The surface this binder covered, on an N-acetyltransferase domain-containing protein, ran across helices and loops bearing tyrosines, aliphatic side chains and acidic groups, and reached a patch of strand and loop rich in basic residues. The binder was a 63-residue minibinder that met this surface mainly with its second and third helices. All structures and binding outcomes described here were computed, not measured.

Target sequence: MTAPNPTLTVRWTELSDPLVRPLLDELAFEYATRYQGILAVDDIRAELEHYPAHEFASPDGGLVLLLEDGVPVAGGAFRRRVEPELGDPDRRPRAEGRDEAGVPTVPTAELKRIWTHHAHRRRGLASRVVVELEQRAAALGYPRLYLTTGPRQPEAVGLYLRTGYTPLFDPDAEATGPLPFEKWLEVTP

Starting binder sequence: MKMLTRKEFREKGKRMKKLLTKKDAEYLQRVSNKFLERNAGRPEVSEEEFDQVLGLFLDIVKQ

In silico complex, binder last:
Amino acid sequence: MTAPNPTLTVRWTELSDPLVRPLLDELAFEYATRYQGILAVDDIRAELEHYPAHEFASPDGGLVLLLEDGVPVAGGAFRRRVEPELGDPDRRPRAEGRDEAGVPTVPTAELKRIWTHHAHRRRGLASRVVVELEQRAAALGYPRLYLTTGPRQPEAVGLYLRTGYTPLFDPDAEATGPLPFEKWLEVTP
Amino acid sequence: MKMLTRKEFREKGKRMKKLLTKKDAEYLQRVSNKFLERNAGRPEVSEEEFDQVLGLFLDIVKQ
């Protein structure tokens, strides 16, 4: 198998890493633009940093950057979820365990913060990030991946369909809210 | 353009929060509060603005 981009390096890290800053800055700017300045960019960046950073760290989560010559060009993260019904209120039969209260759970890696630097789009980097996140989540034993994307992100929808995610929404209906996807990983006994 | 009173905005947010985990509901409340504070002089806000607050929240906590 030939490596698709031999100049890229993969860095597993955490939100406090200075190399993550371009990801945070660009996501905050993109969100501010997407939502017509409903909040200021600095407020959005603060919320991105505030959302529990420890959930994206080892042992249950992860944050990855793709570096080209030491410069971050793409990245993404995942955290642990356990709700069996994520994105599908009728989904109960796939429970993989129980919490302390006896409620059924499914360990799930929820993908978040998927980012490609604006100057490096259309290079397959987002797909590579998703593969890296999936491989890490699988190595940690997660049976399910989950994510949502906004209705105004057709490239993201295409990415997840092409990479084997199942939409938990009607793709023929007009999208008015979050678009959830899931992917089940094979569990080898 | 449909307008919402501040009370109607909060009620719509309350219904949405029932669909979320406790932690995610707290973050929706944070984003909603920042929006309402920026718009404190407005007795009404639009339904489109509510949808934008919700969309931004979802991108922050779900994407």

Each variant was made from, and compared with, the best design up to that point, called the parent sequence.

The first variant combined L58F and D59R in the third helix and ranked about level with the start, which remained the parent sequence. Binder D59 had formed a salt bridge with target R34. Arginine put a like charge there instead, though it still lay against target Y31 and Y35, while F58 lost the leucine's contact with target P178. The retained tyrosine packing may have cushioned the charge reversal.

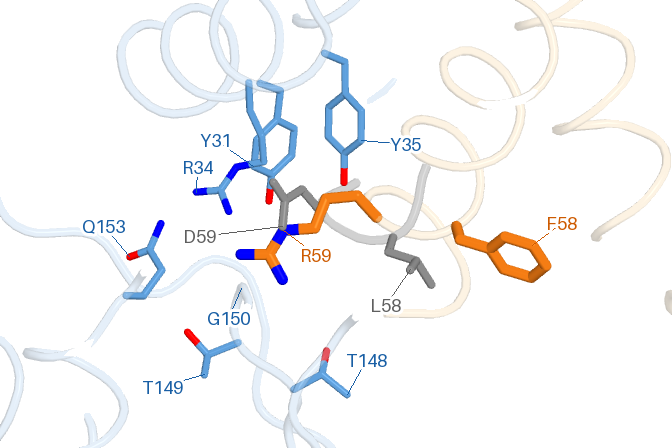
D59R and L58F near target Y31, R34 and Y35, with old side chains gray, new ones orange and target residues blue. Here and below, any dashes link polar atoms that lie close in one sampled model; the description keeps to bonds found in a majority of the models.

K62R was predicted to strengthen binding and was carried forward. The lysine had rested on target T148, close to the positive charge of target R81. With arginine, that unfavorable pairing disappeared and a backbone hydrogen bond to target K112 formed. Since both side chains are positive, placement of the charge plausibly mattered.

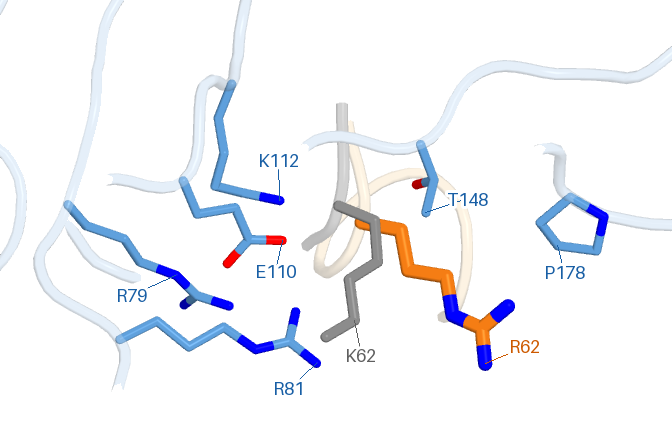
K62R beside target R81, K112 and T148.

Y27S with Q63N was predicted to be tolerated, without a gain, and was not kept. In the second helix, serine preserved a hydrogen bond to target E47 but gave up the ring's packing against target E47, H50 and Y51. At the binder's C-terminus, asparagine retained part of the backbone hydrogen bonding to target R113. The contacts did not explain why the lost packing went unpenalized.

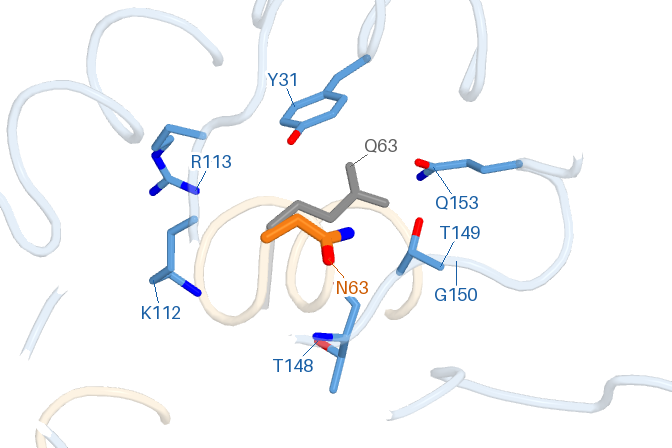
Q63N near target Y31, K112 and R113.

The variant carrying S46T and F57A ranked better and became the parent sequence. Neither binder position, 46 in a strand or 57 in the third helix, touched the target steadily before or after. Elsewhere, binder V31 gained contact with target L39. Any benefit was presumably indirect, and could not be assigned to either substitution.

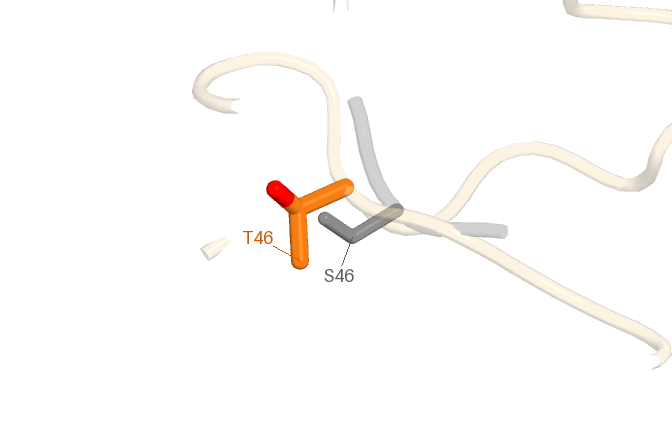
S46T, with no target residue close enough to be drawn.

Y27F with R62E brought a large predicted loss. Phenylalanine still lay against target H50 and Y51 but, lacking a hydroxyl, lost the hydrogen bond to the Y51 backbone. Binder E62 gave up the backbone bond to target K112 and only grazed that residue and the acidic target E110. Either the missing hydroxyl or the reversed charge could have been responsible.

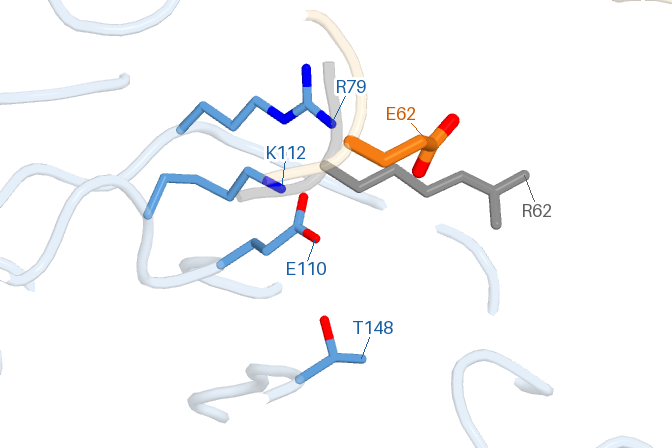
R62E near target R79, E110 and K112.

On its own, Y27Q ranked far worse. Glutamine hydrogen-bonded to target E47 but did not reproduce the ring's packing against target H50 and Y51, and the binder shifted on the surface. In this parent sequence, a flexible polar group seemed a poor replacement for a broad, rigid ring.

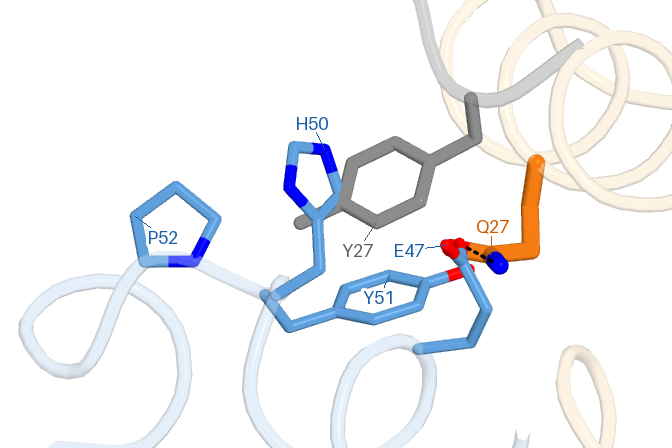
Y27Q beside target E47, H50 and Y51.

E49Y, in the third helix, was predicted to weaken binding greatly. The glutamate had leaned against target I38. The variant could not be placed reliably in the model, so its contacts offered no explanation.

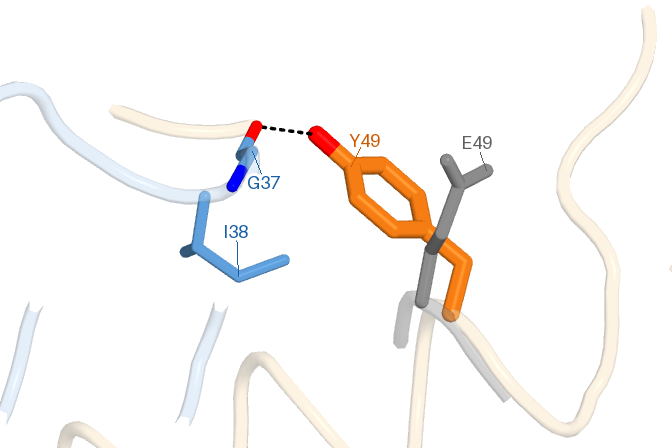
E49Y near target G37 and I38.

Together, K23R and E49D gave a predicted gain, and both entered the parent sequence. In the second helix, arginine kept the lysine's salt bridge to target E55 while adding a hydrogen bond to target Y51 and packing against target P52. Its flat guanidinium group is well suited to such combined duties. The shorter binder D49 largely withdrew from target I38, which binder L56 now reached. Neither substitution was tested alone, so the credit stayed with the pair.

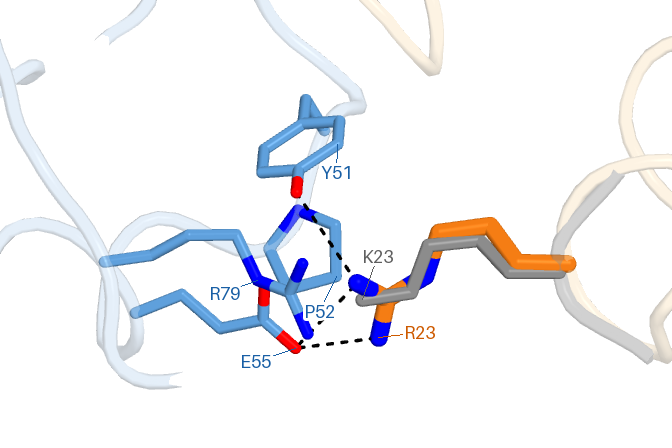
K23R among target Y51, P52, E55 and R79.

Pairing D59E with Q63G was predicted to be severely damaging. The longer acid kept the salt bridge to target R34 and the hydrogen bond to target Y35, but lost a backbone bond to target Y31. Glycine surrendered the glutamine's hydrogen bonds to target R34 and R113. A loosened C-terminus was one plausible cause, though lengthening the acid may also have contributed.

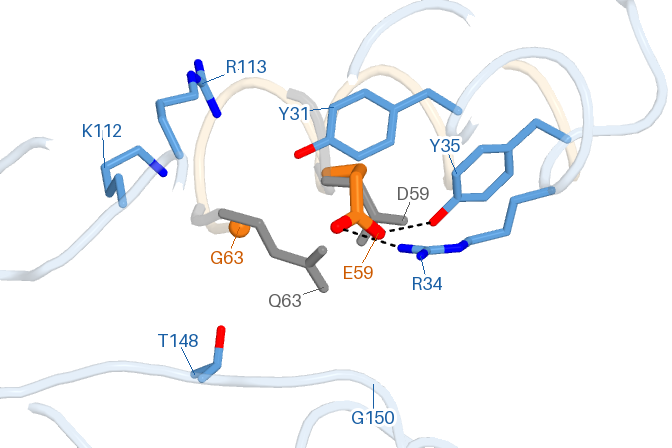
D59E and Q63G near target Y31, R34, Y35 and R113.

Y27A with Q63N ranked far below the parent sequence. Alanine stayed in touch with target Y51 but no longer reached target E47 or H50, and asparagine lost the hydrogen bond to target R34. Binder R23 also lost its hydrogen bond to target Y51 and its contact with P52, suggesting that the disturbance spread along the second helix.

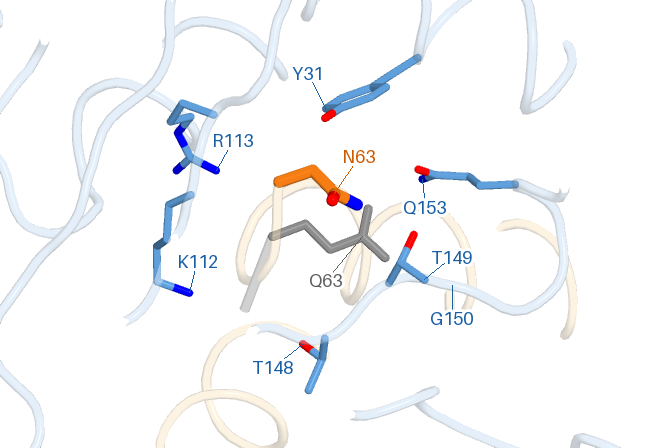
Q63N beside target K112, R113 and Q153.

A large predicted loss followed from F35A alone. The phenylalanine, in the second helix, had covered target I38, whereas alanine touched the neighboring target L39 instead. A methyl group probably buried too little of this hydrophobic loop.

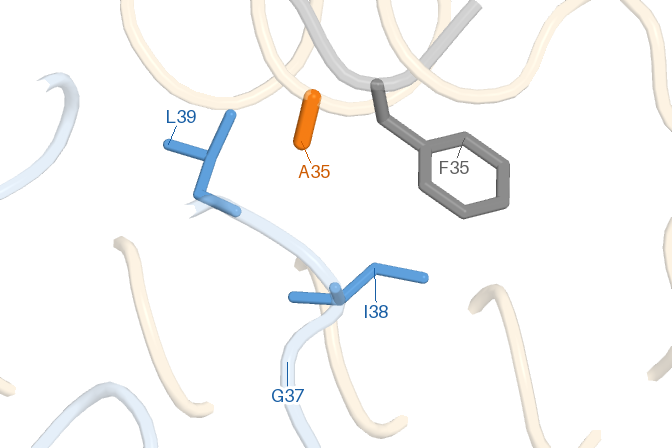
F35A next to target G37, I38 and L39.

R23K combined with Y27A was predicted to weaken binding sharply. Lysine held the salt bridge to target E55 but lacked arginine's hydrogen bond to target Y51 and contact with P52, while alanine made no lasting contact. Both substitutions thus thinned the interface around target Y51, and their effects could not be separated.

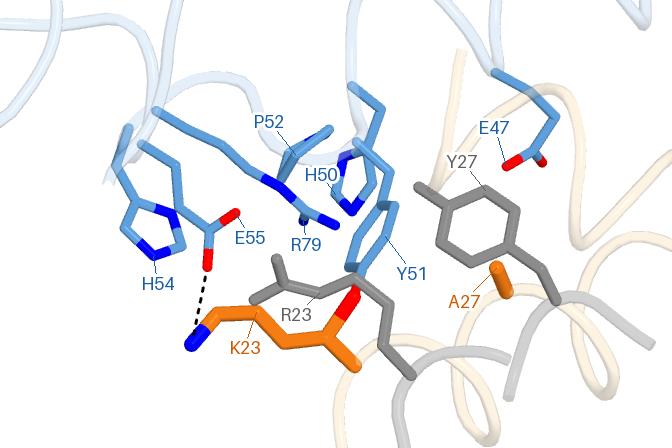
R23K and Y27A near target H50, Y51, P52 and E55.

The variant with F35Y and L56F ranked much worse. The binder's new tyrosine still met target I38. Binder L56 had nestled among target Y31, Y35, I38, L39 and I44; phenylalanine lost I38 and extended to target E47, and the binder moved. The ring may have been too bulky for that hollow, although the added hydroxyl at binder position 35 could not be excluded as a cause.

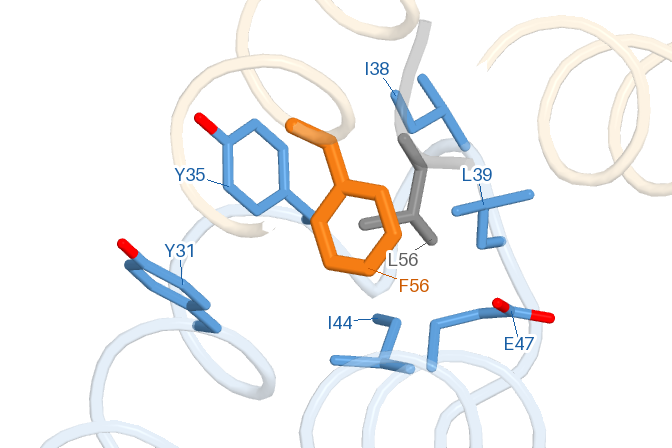
L56F among target Y31, Y35, I38, L39, I44 and E47.

Y27S by itself was predicted to be highly damaging. Serine made no stable contact, forfeiting the packing against target E47 and H50 and the hydrogen bond to the target Y51 backbone. The same substitution had been tolerated alongside Q63N in an earlier parent sequence, where serine bonded to target E47, so the tyrosine's value apparently depended on the surrounding sequence.

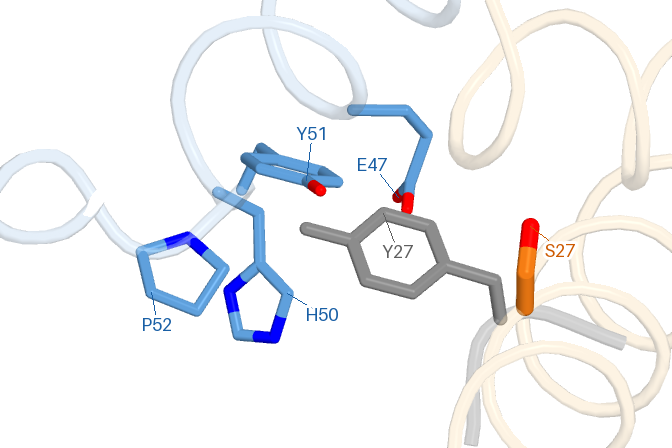
Y27S near target E47, H50 and Y51.

Introducing R23W and R38F produced a steep predicted loss. Tryptophan lay against target Y51 and P52 but could not form the salt bridge to target E55. Binder R38 had rested on target L39 and A40, whereas phenylalanine merely brushed target G37 and I38. Aromatic bulk seemingly failed to replace arginine's charge or reach at one or both sites.

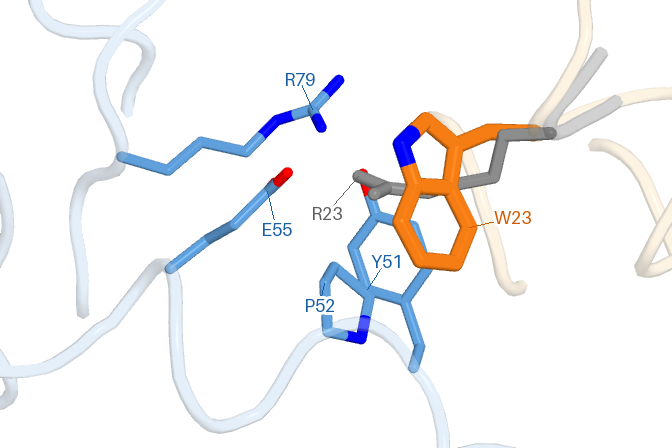
R23W beside target Y51, P52 and E55.

R23T with K34M ranked far worse. The short threonine lost contact with target Y51, P52 and E55. Methionine, further along the second helix, matched the lysine's packing against target L39, D43 and E47 but lacked its salt bridge to E47. Removing positive charges that faced target acids was a likely cause, with the share of each unknown.

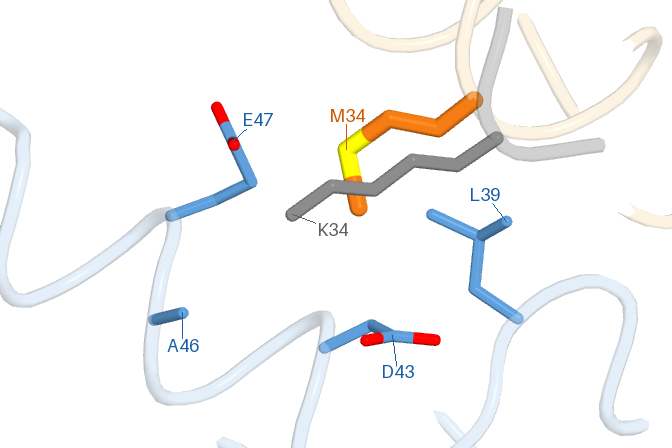
K34M near target L39, D43 and E47.

The best design overall carried K23R, S46T, E49D, F57A and K62R. It ranked far better than the start, and its interface was predicted with confidence.

Final binder sequence: MKMLTRKEFREKGKRMKKLLTKRDAEYLQRVSNKFLERNAGRPEVTEEDFDQVLGLALDIVRQ

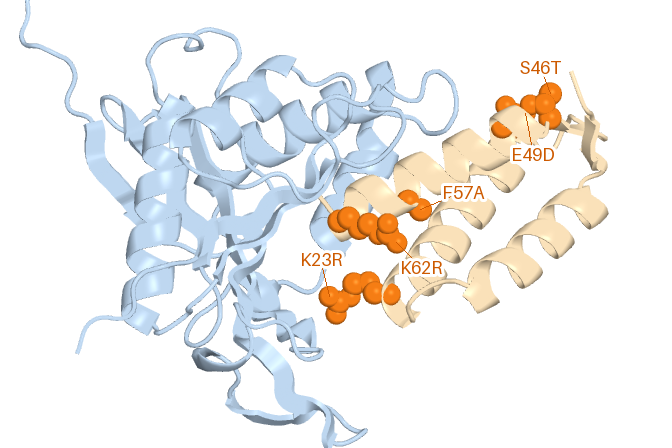
The final complex, with the target pale blue, the binder pale orange and side chains that differ from the start as orange spheres.

Along the binder's second helix, the predictions favored long positive side chains facing target acids: arginine at 23 for E55 and the nearby Y51 and P52, and arginine at 30 and lysine at 34 for E47. They also favored tyrosine at binder position 27, against target E47 and H50 and bonded to the Y51 backbone, and phenylalanine at 35, over target I38.

In the third helix and tail, the preferred design had leucine at 56 in the target's hydrophobic hollow, aspartate at 59 beside target R34 and Y35, arginine at 62 near target K112, and glutamine at 63 bonded to target R34 and R113. The charge at 59 was less clearly required, since arginine was tolerated there in one pairing. The predictions argued against shrinking the rings at binder positions 27 and 35 in this design, or placing tyrosine at 49. On the weaker evidence of paired substitutions, they also disfavored extra bulk at 56, an acid at 62, glycine at 63, and removing the second helix's positive charges.